# Nanobody design against a winged helix-turn-helix protein

A surface that mixes exposed leucines with lysine and arginine poses a chemical problem: a binder has to cover nonpolar patches without stranding the charges beside them. The target here, a winged helix-turn-helix domain-containing protein from Actinomycetes, presented such a surface across its strands and helices. All structures and binding effects below came from computation rather than measurement.

Target: MEPEELTGAALLAACSALANPHRLRILGALADGRQYVSLLARQLGMSRPLLHMHLQKLQAAGLVTGSLELSEDGKAVKYFDAVPFALEITPQIVKSALPTLPDTATTAADPEKEASLCPPPTPECCSSSVSSS

Starting nanobody: QVQLVESGGGLVQAGGSLRLSCAASGSISGIIIEGWYRQAPGKQRELVAAIDSSGSTLYADSVKGRFTISRDNAKNTVYLQMNSLKPGDTAVYYCNLEREVGGDYEDYWGQGTQVTVSS

This is the structural model for those sequences.
Amino acid sequence: MEPEELTGAALLAACSALANPHRLRILGALADGRQYVSLLARQLGMSRPLLHMHLQKLQAAGLVTGSLELSEDGKAVKYFDAVPFALEITPQIVKSALPTLPDTATTAADPEKEASLCPPPTPECCSSSVSSS
Amino acid sequence: QVQLVESGGGLVQAGGSLRLSCAASGSISGIIIEGWYRQAPGKQRELVAAIDSSGSTLYADSVKGRFTISRDNAKNTVYLQMNSLKPGDTAVYYCNLEREVGGDYEDYWGQGTQVTVSS
Repeated sequence: MEPEELTGAALLAACSALANPHRLRILGALADGRQYVSLLARQLGMSRPLLHMHLQKLQAAGLVTGSLELSEDGKAVKYFDAVPFALEITPQIVKSALPTLPDTATTAADPEKEASLCPPPTPECCSSSVSSS
Repeated sequence: QVQLVESGGGLVQAGGSLRLSCAASGSISGIIIEGWYRQAPGKQRELVAAIDSSGSTLYADSVKGRFTISRDNAKNTVYLQMNSLKPGDTAVYYCNLEREVGGDYEDYWGQGTQVTVSS
């Protein structure tokens, strides 16, 4: 695949993955080179289950890659490395990505949160009235 | 606790094939890496092949192109397909499962299965 095509799905996944302080710190720690999970967790002061969850989200968005390597002890170990991504986000790039954007109605269709974009007294209008600002 | 049971070893002539199986049972959530290691008499245990939860693989140089590791998630079983076997592949093969539960890394090994390749 040629690298410069930014689909709406890829744009949304990258933005979602980047919207978390833990994941930004993980990416920053990986900027200096690849790391295995236990060392990265120690460096970040993060539990390994929490780190693993965040690494999975970053990997699903294509922002990190995991690989198996042979350690000096002769054991297979999992390393993560940051993908050398560079995102340019402008209104024109977003416009070009719209045809491949996943259906956003399901985001507003969380049954427990259908009023997330609506004022509380009139819930039926909020999803169609996302304020254009 | 995880229990690992290897099977599929045996005697085979050089150039032949075997498929090893490693069935995991018990509490098997949180798997990070599964793999096969081997130990020949008088030698240290060495990695043969590994597979992670995302399907990425690693092979020792001595087996690359001849061996294939795979996983059947429904059966919690990891396989090692060994083709073009050589007498130097003779060893006890151990499966290994590494997982993380509750912040702890846990490391499990099978009892081993003998593979003997006759010339």

Numbering is sequential along each chain, not by an antibody scheme. Mutations are always in the binder, and each candidate was built from and compared with the current lead, initially the starting nanobody.

## 1. I51A, L58G, Y105F

In CDR2, I51 grazed target L68, and L58 lay against target L68, E69 and L70. Y105 in CDR3 rested on target R48. If I51A, L58G and Y105F were made, the prediction went, binding would be worse. No reliable pose emerged. Glycine may have left the strand's leucines uncovered, though the mutations were not tested separately.

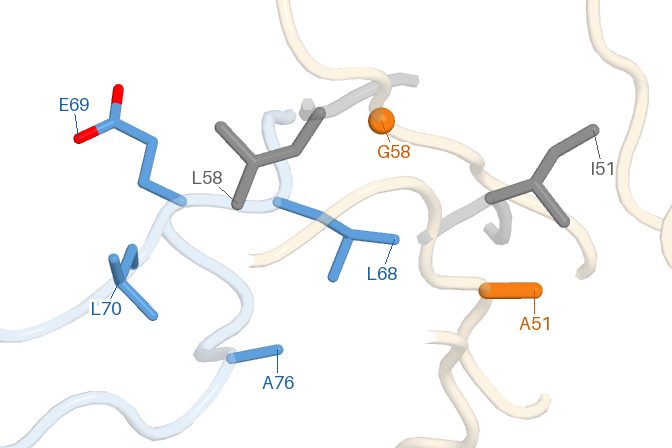
L58G and I51A near target L68, E69, L70 and A76, with old side chains gray, new ones orange and target residues blue. Only one of the repeated predictions is pictured each time, with dashes for its possible hydrogen bonds; the text follows the consensus of the predictions, so the two can differ.

## 2. A50T, G103I

A50 in CDR2 lightly touched target L68 and A76, while G103 in CDR3 brushed target P49. The changes were A50T and G103I, and the predicted outcome was a decline in binding. The model could not place this candidate with confidence. Either branched side chain may have crowded its site.

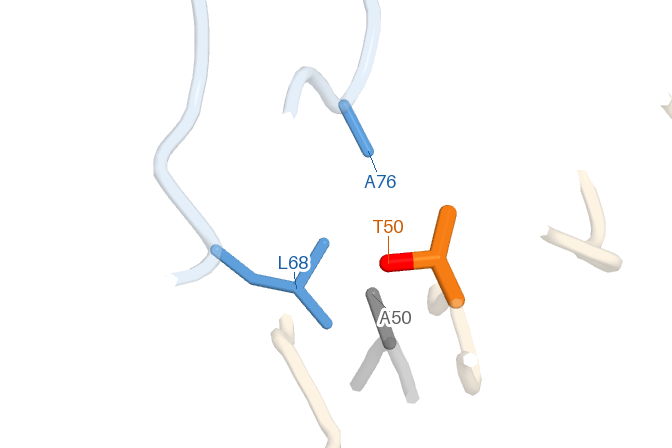
A50T beside target L68 and A76.

## 3. L58N, E100M, G103D

L58 covered target L68 to L70, E100 in CDR3 leaned on target R48 and P49, and G103 skimmed P49. For binding, L58N, E100M and G103D together were predicted to be detrimental. Without a dependable pose, the cause was uncertain. Losing nonpolar cover on the strand, or the acid beside R48, could have contributed.

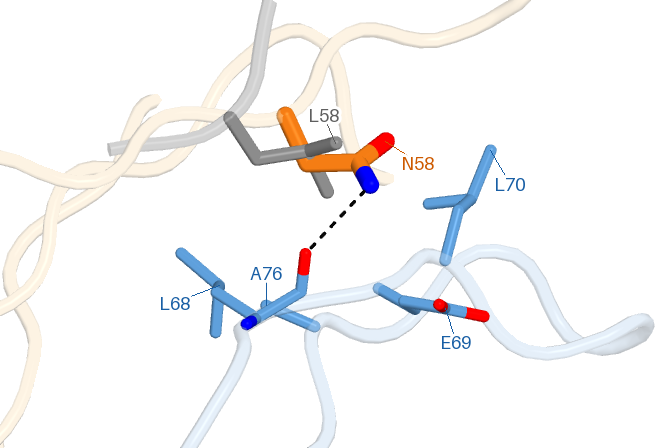
L58N with target L68, E69, L70 and A76.

## 4. I51T, S56N

Both CDR2 residues were marginal contacts, I51 with target L68 and S56 with target G66 and L68. Relative to the current lead, the I51T and S56N candidate was predicted to bind better, and it became the lead.

N56 hydrogen-bonded to the G66 backbone and packed against L68, while binder L58 also reached target A76. T51 still only grazed L68. The longer amide probably suited the exposed strand backbone, although its effect was not isolated.

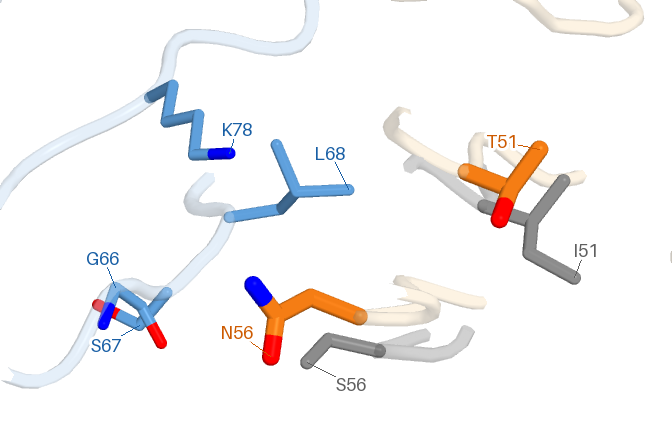
S56N and I51T near target G66, S67, L68 and K78.

## 5. N56D, E100F

N56 held the target's G66 backbone and touched L68, and E100 lay against target R48 and P49. When N56D and E100F were introduced, the modelled complex was far weaker, with no credible pose. Aspartate cannot donate a hydrogen bond as asparagine does, and phenylalanine offers arginine no countercharge. Either loss could have mattered.

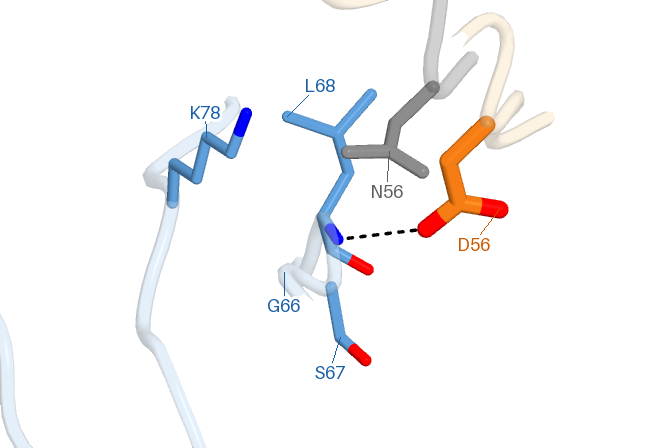
N56D with target G66, S67, L68 and K78.

## 6. I31L, S54D, E100D

I31 in CDR1 had no stable contact, S54 in CDR2 hydrogen-bonded to target Q59, and E100 touched target R48 and P49. If I31L, S54D and E100D were made, the binder was expected to bind better. This candidate became the lead.

L31 settled against target V37, H52 and F80. D54 kept the Q59 bond and added a salt bridge to target K78, while D100 formed one with R48, which binder Y105 no longer touched. Better charge pairing and added nonpolar contact plausibly shared the gain.

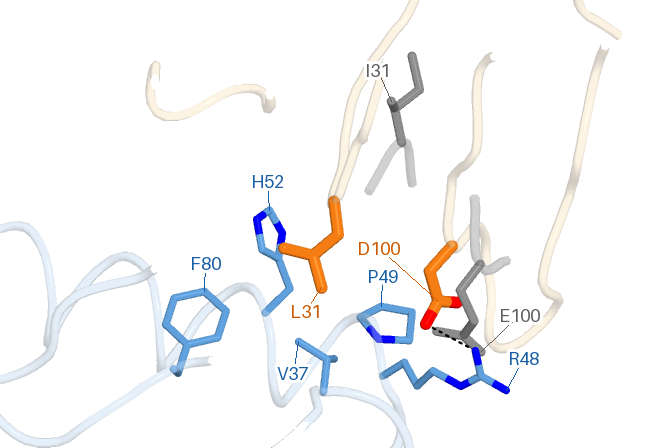
E100D and I31L among target V37, R48, P49, H52 and F80.

## 7. L31Q, D52E, G103S

L31 sat on target V37, H52 and F80. D52 in CDR2 touched target L68 and formed a salt bridge with K78, and G103 brushed target P49. The binder received L31Q, D52E and G103S, and the computed result was a steep decline in binding. No trustworthy pose was found. Glutamate kept the charge, but its extra length may have fitted poorly between L68 and K78.

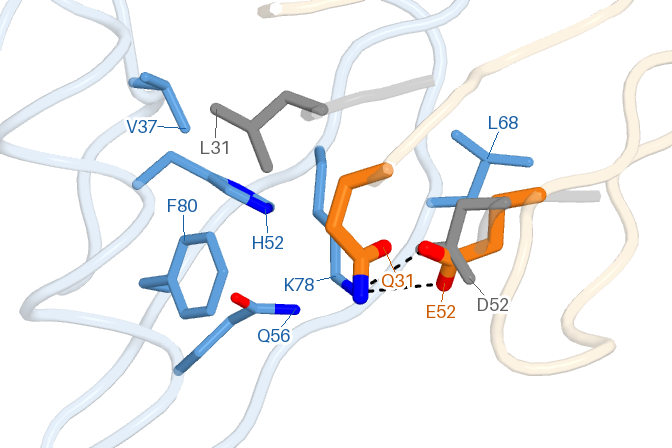
L31Q and D52E with target V37, H52, Q56, L68, K78 and F80.

## 8. D54S, L58Y, G103Y

D54 engaged target Q59 and K78, L58 covered target L68 to L70 and A76, and G103 just reached target P49. The combination of D54S, L58Y and G103Y was predicted to be detrimental to binding.

S54 kept the Q59 bond but lost the salt bridge, and Y58 held the strand but not A76. Y103 packed against P49, and binder D100 gained a hydrogen bond and packing with target H52. These additions apparently did not offset the losses, of which the K78 pairing was a plausible culprit.

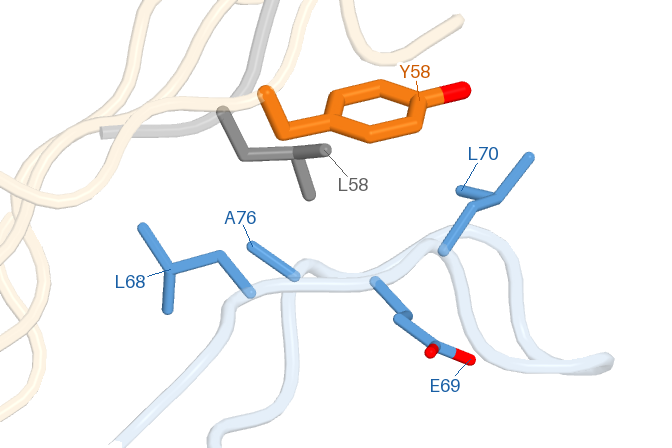
L58Y against target L68, E69, L70 and A76.

## 9. I33F, D100L

I33 in CDR1 nestled against target L68, A76, V77 and K78, while D100 paired with target R48. Compared with the current lead, I33F with D100L was predicted to bind far worse. The pose was unresolved. A ring may have been too bulky for the isoleucine's site, and leucine could not keep the salt bridge.

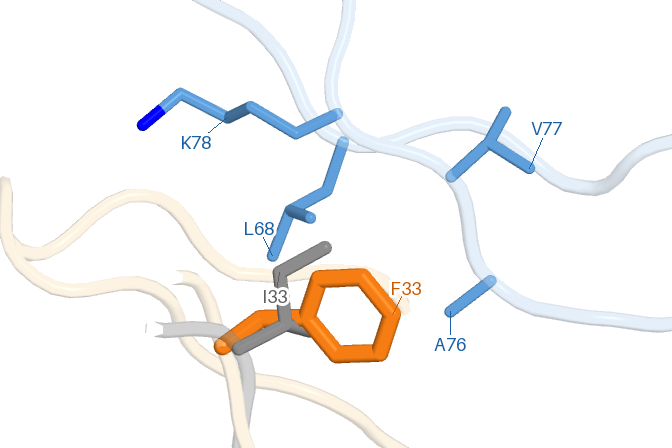
I33F beside target L68, A76, V77 and K78.

## 10. L31I, I33E, D52E

L31 touched target V37, H52 and F80, I33 filled the patch around target L68 and A76, and D52 paired with target K78. With L31I, I33E and D52E introduced, the predicted complex was far weaker and had no reliable pose. Burying an acid against nonpolar residues was probably costly, though D52E again confounded the reading.

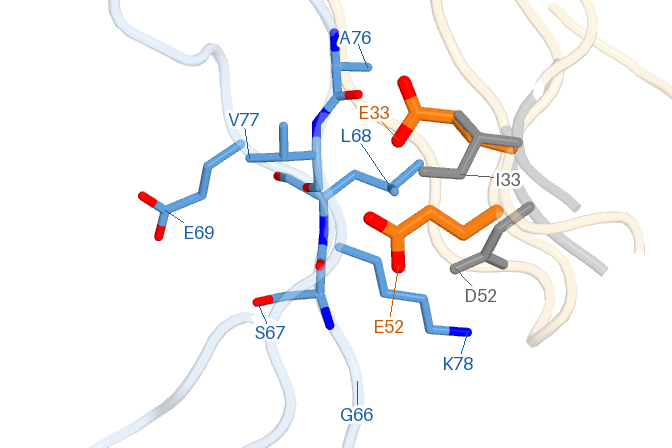
I33E and D52E laid onto the earlier design's pose, with the target's G66 to E69 and A76 to K78.

## 11. L31I, L58Y

L31 rested on target V37, H52 and F80, and L58 on target L68 to L70 and A76. If L31I and L58Y were made, the binder was expected to bind about equally well, so the lead stayed.

I31 made no lasting contact, and Y58 covered the strand without A76. Binder Y105 regained target R48, while I33 lost K78. Both mutations seemed tolerable, which pointed toward D54S or G103Y as the trouble in candidate 8.

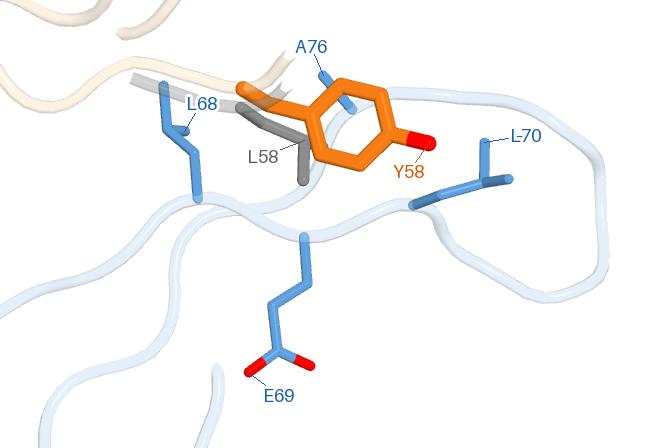
L58Y with target L68, E69, L70 and A76.

## 12. L31I, T51S, L58N

L31 lay on the target's V37 patch, T51 grazed target L68, and L58 spanned L68 to L70 and A76. The mutations were L31I, T51S and L58N, and the modelled outcome was a decline in binding.

I31 again lacked stable contacts, and S51 still skimmed L68. N58 touched L68 and hydrogen-bonded to its backbone but left E69, L70 and A76. Binder N96 lost its hydrogen bond to target K75. Since candidate 11 had tolerated L31I, reduced strand coverage at 58 was a likely cause, with T51S not excluded.

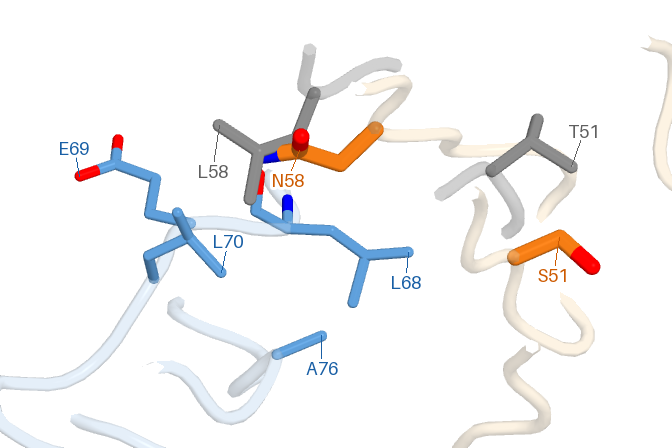
L58N and T51S near target L68, E69, L70 and A76.

## 13. S53E, E98F, R99Q

S53 in CDR2 and R99 in CDR3 had no persistent contacts, whereas E98 formed a salt bridge with target K75. For binding, S53E, E98F and R99Q together were predicted to be beneficial, and this candidate became the lead.

E53 hydrogen-bonded to target H52 and paired with K78. Neither F98 nor Q99 made steady contact, so the E98 bridge was lost, but binder G103 gained a backbone hydrogen bond to target R48 and Y105 packed against that arginine. The new acid may have helped, as may removing a positive charge near a basic surface.

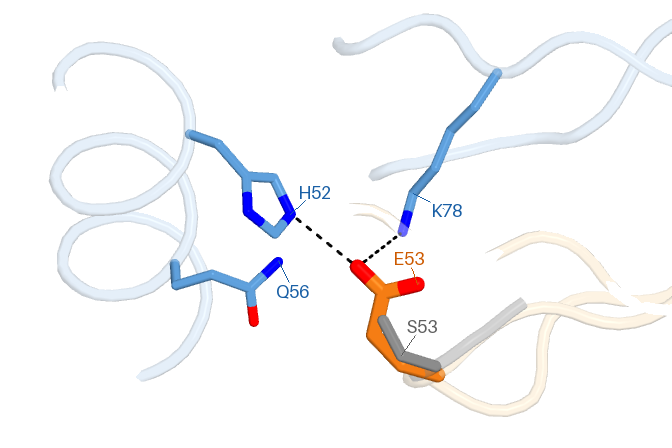
S53E with target H52, Q56 and K78.

## 14. I33D, D100W, G103K

I33 packed against target L68, A76 and V77, while D100 and the G103 backbone held target R48. Relative to the current lead, the I33D, D100W and G103K candidate was predicted to bind far worse. It gave no convincing pose. An acid on the nonpolar patch, the lost salt bridge and a lysine near R48 were all plausible liabilities.

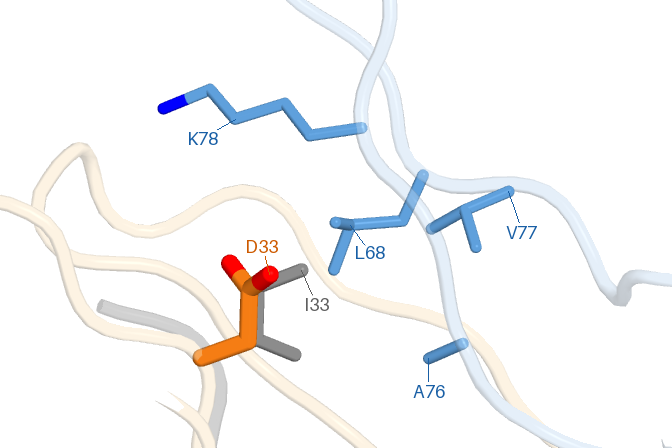
I33D laid onto the earlier design's pose, with target L68, A76, V77 and K78.

## 15. L31T, D54Y, D100F

L31 touched target V37, H52 and K78, D54 engaged target Q59 and K78, and D100 paired with target R48. When L31T, D54Y and D100F were introduced, the computed complex was far weaker.

The pose shifted, and T31 only brushed R48. Y54 packed against target L55, Q56, Q59, K78 and F80, and F100 against R48, but their predecessors' salt bridges were gone. The hydrogen bonds from binder N96 to K75 and G103 to R48 also disappeared. Aromatic packing apparently could not replace charge pairing.

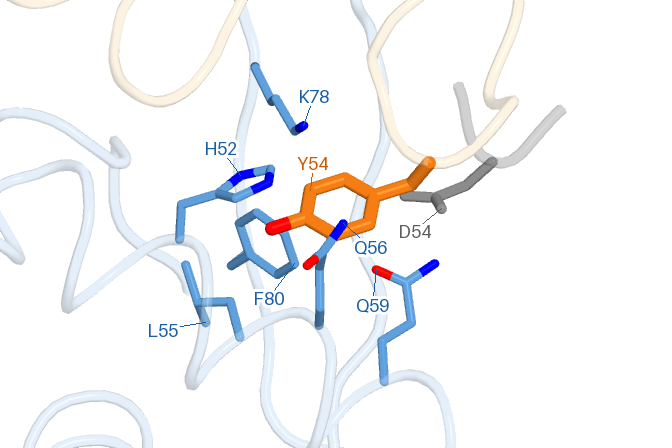
D54Y among target H52, L55, Q56, Q59, K78 and F80.

## What the target wants from a binder

Candidate 13 was the best design overall, carrying I31L, I51T, S53E, S54D, S56N, E98F, R99Q and E100D. It was predicted to bind far better than the start, with moderate confidence in its interface.

Final nanobody: QVQLVESGGGLVQAGGSLRLSCAASGSISGLIIEGWYRQAPGKQRELVAATDEDGNTLYADSVKGRFTISRDNAKNTVYLQMNSLKPGDTAVYYCNLFQDVGGDYEDYWGQGTQVTVSS

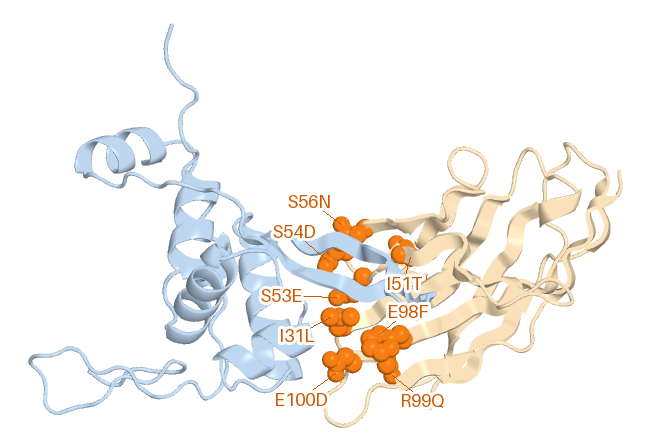
The whole final complex, with the target pale blue, the binder pale orange and side chains that differ from the start as orange spheres.

The predictions favored nonpolar cover on the target's strands, with acids for the surrounding basic residues. On the binder, that meant a compact hydrophobe at 33 against target L68, A76 and V77, and leucine, or possibly tyrosine, at 58 along L68 to L70. Asparagine at 56 reached the G66 backbone. Leucine at 31 added packing near V37 but appeared dispensable.

Binder D52, E53 and D54 gathered around target K78, and D100 paired with R48, supported by G103 and Y105. Binder Y37, N96 and D107 held target K75 and framework L47 touched L70, though these positions were never varied.

The predictions argued against charge or bulk at 33, glycine or asparagine at 58, a longer acid at 52, loss of the acids at 54 or 100, and replacement of G103. Because mutations always came in groups, each of these preferences remained an inference.